A proline at the start of a helix formed the centre of the site on the target, phosphinothricin acetyltransferase from Aquimonas, with nonpolar side chains beside it and charged ones around them. The binder was a 93-residue minibinder. All structures were predicted, and every binding outcome was computed from them rather than measured.

Target sequence: MSLILRPAETTDSERLLAIYRPWVEAPGHCFELECPSVETFAGRIASSRARWDWWLAEEGGEALGYAYGGPHRERAAYRYSCEVSVYLAPVAQGQGLARALYGRLLPRLAARGYFNALAVIVQPNPRSLAFHQREGFRPVGVFERAGYKQGRWWDVAWLQKRLAEGEPAAEPGILAPPPA

Starting binder sequence: NAFEDEEVEEAVWDAIDRIYQLLQKLRRQPDEEAIEEAQEVLEELAEILEEEAEEGNEDAAEMYEIVQEMLQLLEEEDFNGFLAASFRFLYYL

In the starting model, that proline, P126, was surrounded by W13, I16 and Y20 from the binder's first helix and L90 from its fourth. Binder L83 and F87 extended the nonpolar contact to target V142, while binder D17 and R27 formed salt bridges with target R127 and E144, respectively. Each variant was made from the running best, initially this design, and all replacement positions refer to the binder.

Swapping W to D at position 13 and R to Y at position 28 left a much weaker predicted binder. In the first helix, W13 had covered target P126, R127 and A130, and R28 had hydrogen-bonded to the backbone of target W153, close to the like charge of R152. The variant could not be placed reliably, and the effects of its two replacements could not be separated.

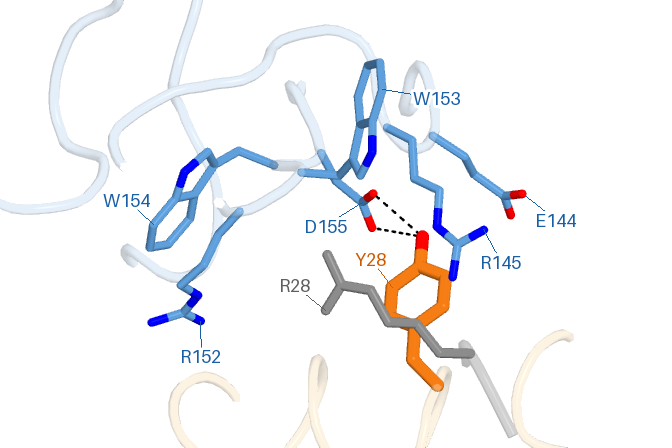
R to Y at position 28 near target E144, R152, W153 and D155, with the old side chain gray, the new one orange and target residues blue. Each close-up shows one of several predicted models, with close polar atoms joined by dashes; the text counts only contacts that most of the models share.

Predicted affinity was severely compromised by R to F at position 27. This first-helix arginine had paired with target E144, which an uncharged phenyl ring could not do. Loss of that salt bridge probably contributed, although no dependable model of the new complex emerged.

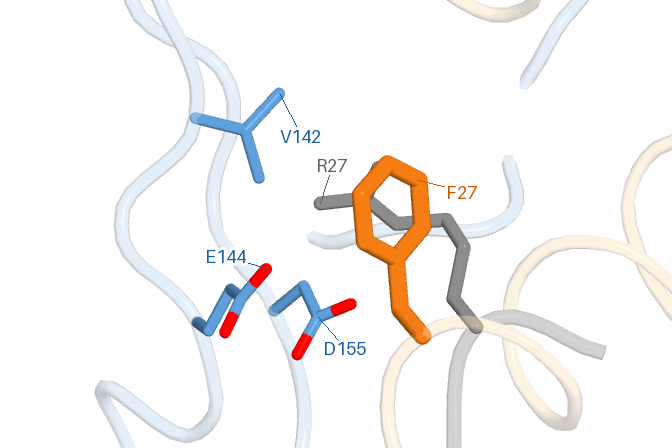
R to F at position 27, beside target V142, E144 and D155.

The binder was next modified through W to Q at position 13 and L to M at position 93, and its computed affinity fell steeply. Its placement became uncertain. The terminal L93 had only grazed target A130 and R134, so removing the broad tryptophan ring from target P126 seemed the likelier cause, though neither replacement was tested alone.

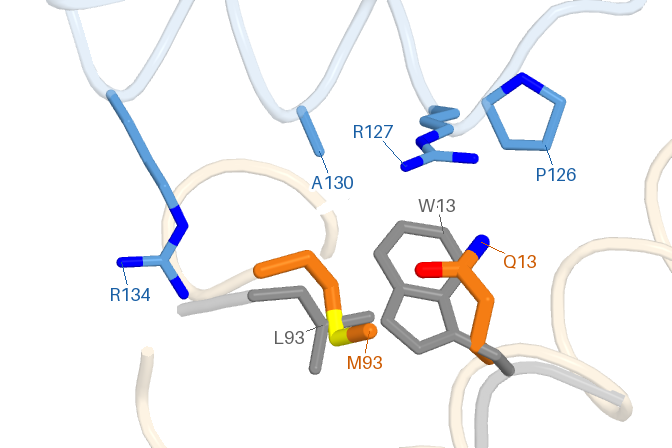
W to Q at position 13 and L to M at position 93, with target P126, R127, A130 and R134.

In the modelled complex, R to Y at position 27 was a strongly affinity-reducing change. As with phenylalanine, no convincing binding arrangement was found. A hydroxyl on the ring apparently could not substitute for a positive charge opposite target E144.

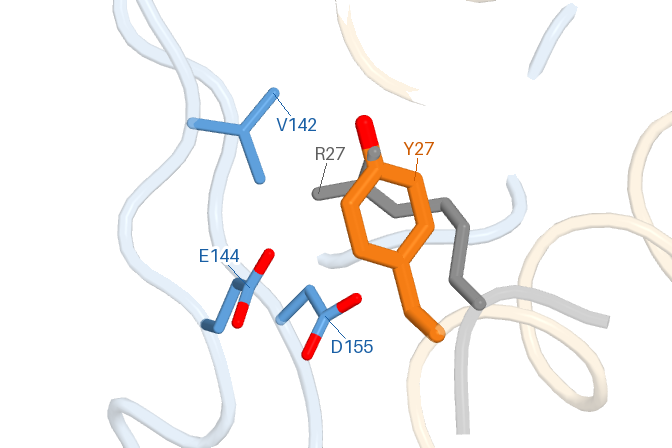
R to Y at position 27, beside target V142, E144 and D155.

Exchanging W to Y at position 13 and F to V at position 87 gave a far weaker binder in the prediction. From the fourth helix, F87 had rested against target L129, P139 and V142. Both replacements shrank side chains that covered nonpolar surface, but without a trustworthy structure or separate variants, neither could be singled out.

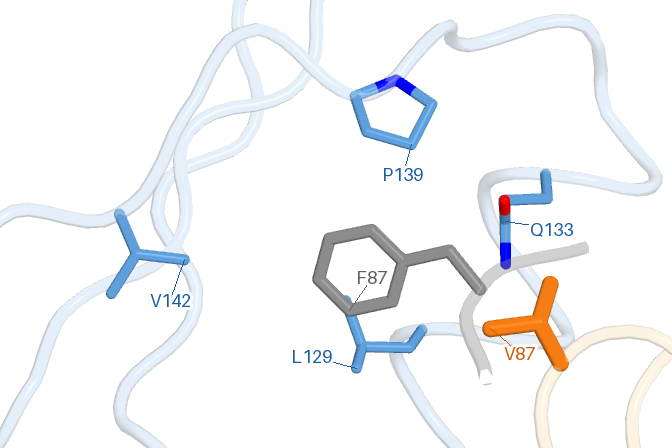
F to V at position 87, among target L129, Q133, P139 and V142.

For R to Q at position 27, expected affinity was compromised. The salt bridge to target E144 disappeared, and the glutamine only brushed target R145 and D155. The penalty was smaller than with either aromatic residue, suggesting that this charged patch accommodated a flexible polar side chain more readily than a ring.

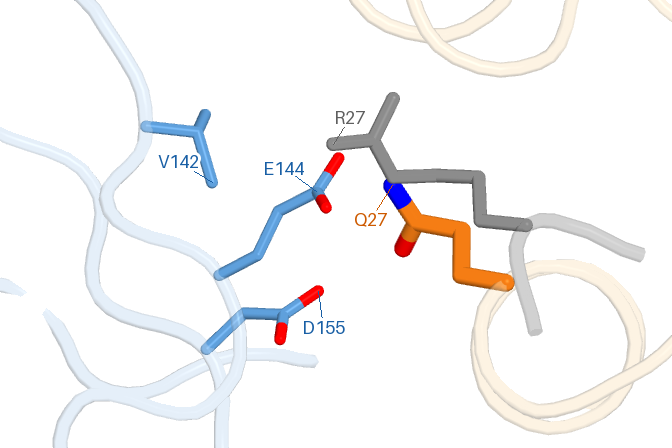
R to Q at position 27, near target V142, E144 and D155.

With Y to F at position 20 and Q to Y at position 24, predicted affinity held about steady. In the first helix, F20 kept the tyrosine's contacts with target P124, P126 and L129, and Y24 lay against P124 as the glutamine had. The hydroxyl at position 20 thus appeared dispensable in this pairing. Neither replacement was carried forward.

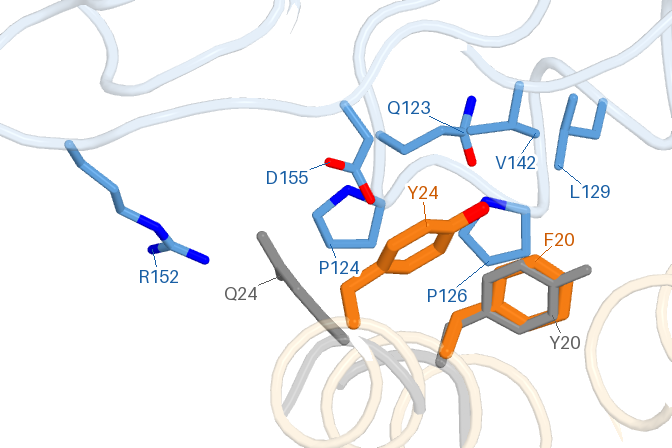
Y to F at position 20 and Q to Y at position 24, with target residues including P124, P126 and L129.

L to A at position 90 was computed to reduce affinity greatly. The leucine had reached from the fourth helix to target P126, L129 and A130, and the variant had no well-defined position on the target. A lone methyl group was presumably too small to fill that nonpolar space.

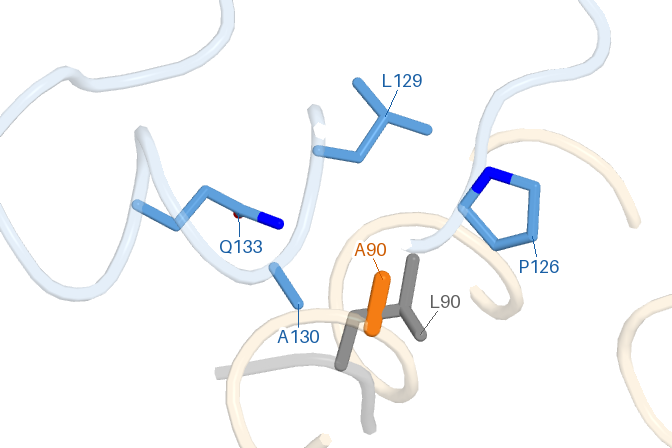
L to A at position 90, facing target P126, L129, A130 and Q133.

Swapping F to L at position 87 and L to F at position 90 left the binder much weaker by prediction. The original side chains had met the target at neighbouring patches sharing L129, and transposing them yielded no reliable complex. Because composition was unchanged, the result suggested that shape at each position mattered beyond overall hydrophobicity.

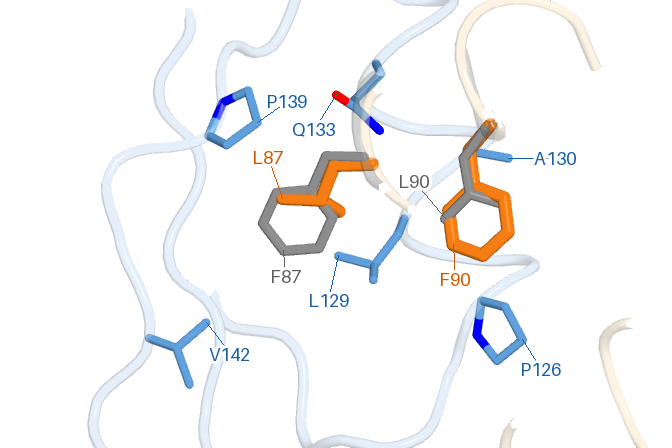
F to L at position 87 and L to F at position 90, with target P126, L129, P139 and V142.

Modelled affinity was impaired by D to Y at position 17. This first-helix residue traded its salt bridge with target R127 for contact with P126, while binder Y20 and Q24 both lost contact with target P124. The added ring apparently did not repay the lost charge pair and packing.

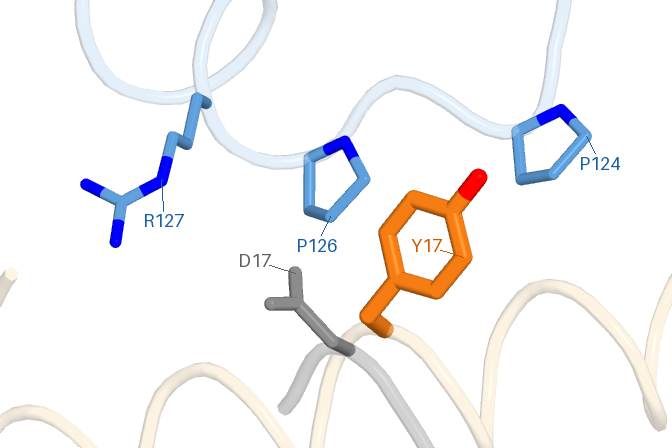
D to Y at position 17, near target P124, P126 and R127.

When the binder was altered through W to F at position 13 and Y to R at position 20, its predicted affinity dropped sharply. Both original rings had bordered target P126, and the new contacts could not be assigned with confidence. A smaller ring, a charge introduced against nonpolar surface, or both might have been responsible.

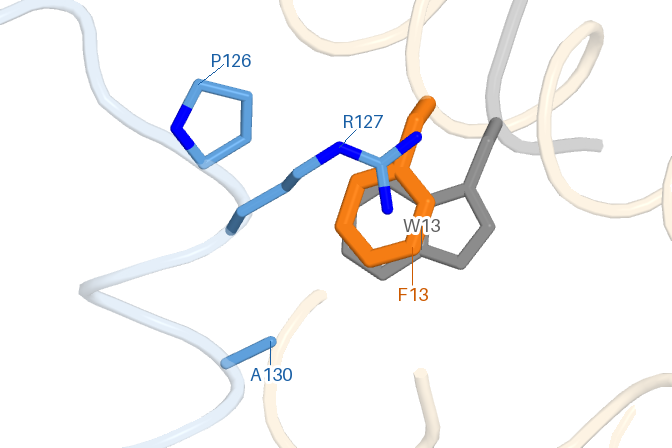
W to F at position 13, beside target P126, R127 and A130.

L to Y at position 90 was a strongly affinity-reducing change in the calculation. No credible bound arrangement remained. The space that leucine had occupied against target P126, L129 and A130 was probably ill suited to a larger, rigid side chain with a polar tip.

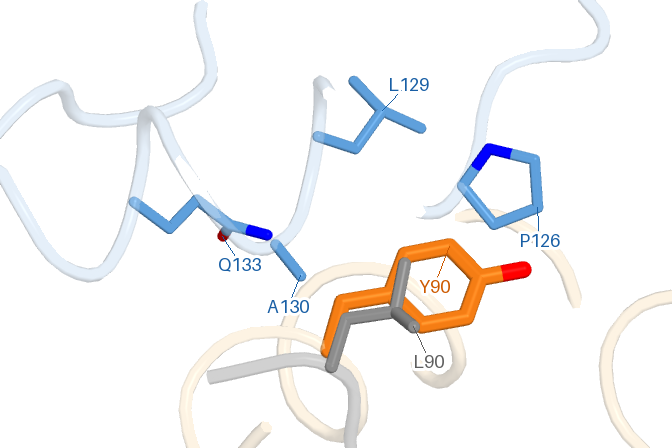
L to Y at position 90, facing target P126, L129, A130 and Q133.

Introducing R to T at position 27 produced a weaker predicted binder. In place of the salt bridge, threonine made only marginal contact with target E144 and D155, and binder Q24 came away from target P124. Every replacement tried here had removed the positive charge and fared worse, consistent with a preference for a long, basic side chain.

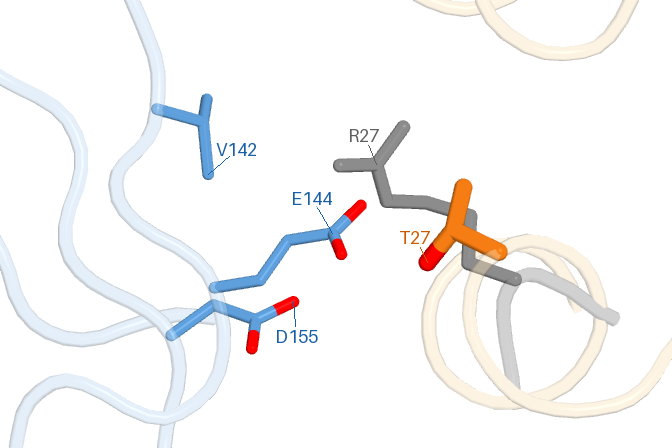
R to T at position 27, near target V142, E144 and D155.

Computed affinity was improved by Y to E at position 91. The tyrosine, near the end of the fourth helix, had scarcely reached target Q133 and R134, whereas glutamate settled against Q133. No salt bridge to R134 appeared, so the benefit may have come from a flexible polar side chain fitting this edge better. The variant became the running best.

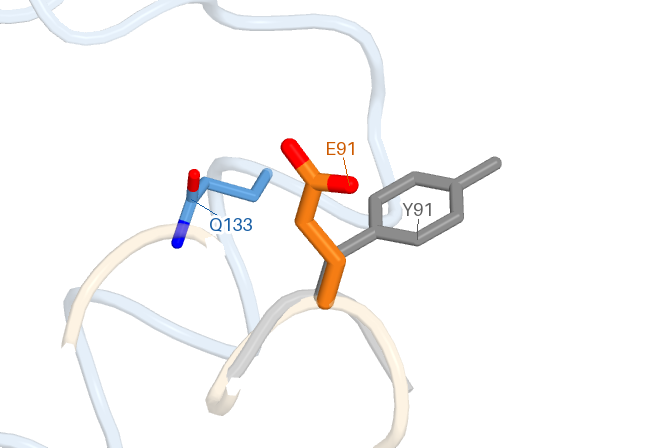
Y to E at position 91, beside target Q133.

The running best was then modified through L to M at position 90, and its expected affinity fell a long way. Methionine retained contact with target P126 and A130 but not L129, and binder Y20 lost its contact with target P124. Together with the alanine and tyrosine results, this pointed to a need for leucine's particular size and branched shape.

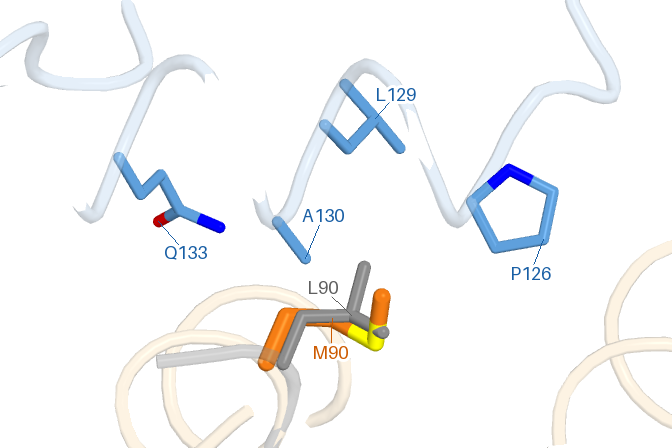
L to M at position 90, facing target P126, L129, A130 and Q133.

Combining R to Y at position 28 with E to R at position 91 was predicted to enhance affinity. R28 had hydrogen-bonded to the backbone of target W153; Y28 instead lay against target E144, R145 and D155 and hydrogen-bonded to D155. R91 kept the contact with target Q133, while binder Q24 left target P124. The tyrosine's broader contact was a plausible source of the gain, but neither replacement was isolated, and both were carried forward. The result also suggested that the earlier loss with Y28 had owed more to the accompanying aspartate at position 13.

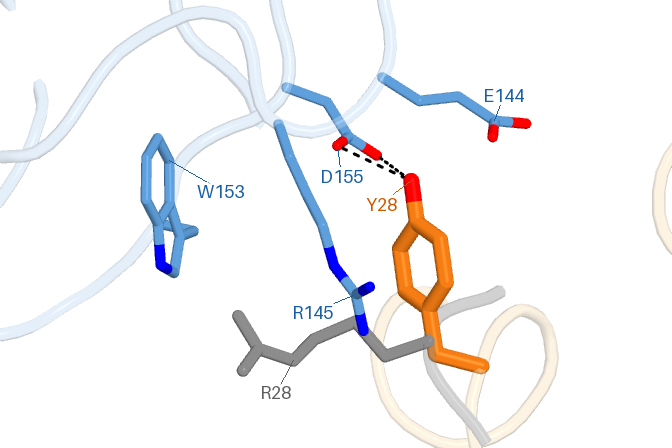
R to Y at position 28, with target E144, R145, W153 and D155.

Swapping L to Q at position 83 left a stronger binder in the model. This fourth-helix residue stayed against target V142 and gained a hydrogen bond to target Q123. Elsewhere, binder Q24 gained a hydrogen bond to the backbone of target W153, and binder I16 lost contact with target P126. Glutamine seemed to suit a boundary between nonpolar and polar surface, offering methylene groups to one and an amide to the other. It was retained in the running best.

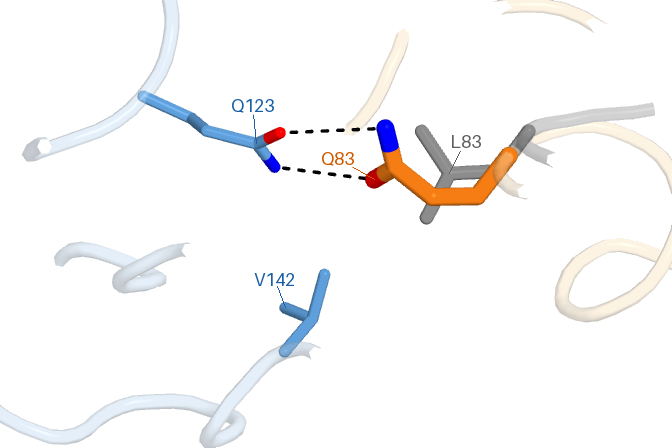
L to Q at position 83, beside target Q123 and V142.

Predicted affinity was heavily compromised by Y to V at position 20. Valine still met target P124 and P126 but no longer reached L129, and the hydrogen bonds from binder Q24 to target W153 and binder Q83 to target Q123 were lost. Since phenylalanine had preserved the local contacts, the reach of an aromatic ring probably helped to seat the binder.

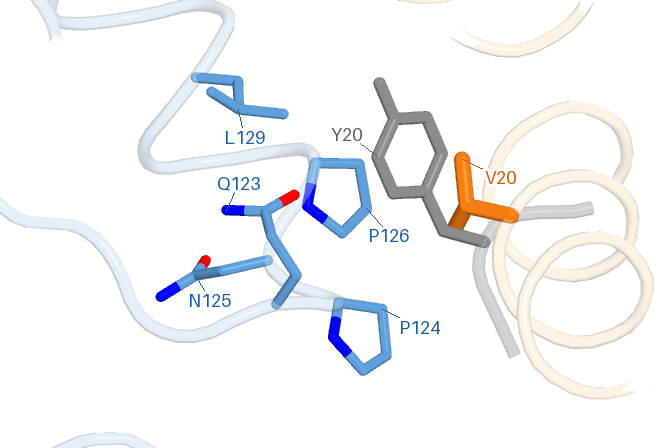
Y to V at position 20, near target Q123, P124, P126 and L129.

The best design overall carried R to Y at position 28, L to Q at position 83 and Y to R at position 91, the last by way of glutamate. Its interface was modelled with confidence, and its predicted binding was far better than that of the starting design.

Final binder sequence: NAFEDEEVEEAVWDAIDRIYQLLQKLRYQPDEEAIEEAQEVLEELAEILEEEAEEGNEDAAEMYEIVQEMLQLLEEEDFNGFQAASFRFLRYL

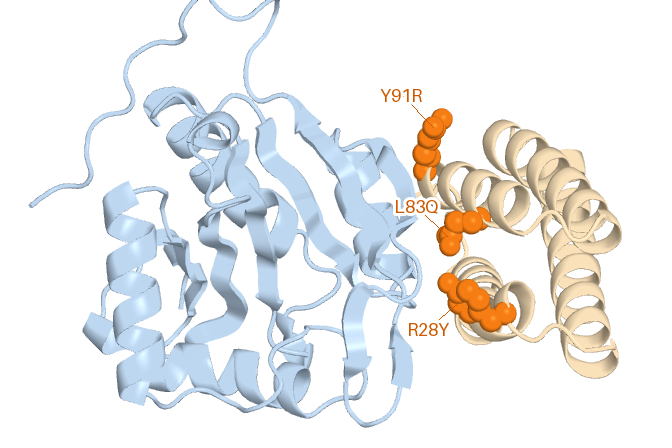
The final complex, with the target pale blue, the binder pale orange and the side chains that differ from the start shown as orange spheres.

The predictions favored a closely fitted nonpolar centre around target P126 and L129, made of an aromatic ring at binder position 20 and leucine at 90. Tryptophan at 13 and phenylalanine at 87 completed it, although their importance was inferred only from contacts and paired replacements. On either side, the models preferred complementary charges: aspartate at 17 for target R127, and arginine at 27, which in the final complex bridged to both target E144 and D155. The rim was best served by side chains able both to pack and to hydrogen-bond, namely glutamine at 83 for target V142 and Q123 and, adopted together, tyrosine at 28 for target D155 and arginine at 91 for target Q133. The predictions argued against neutralizing either charged anchor, especially with a ring at 27, against shortening the side chain at 20 to valine, and against departing from leucine at 90, even for a residue as similar as methionine.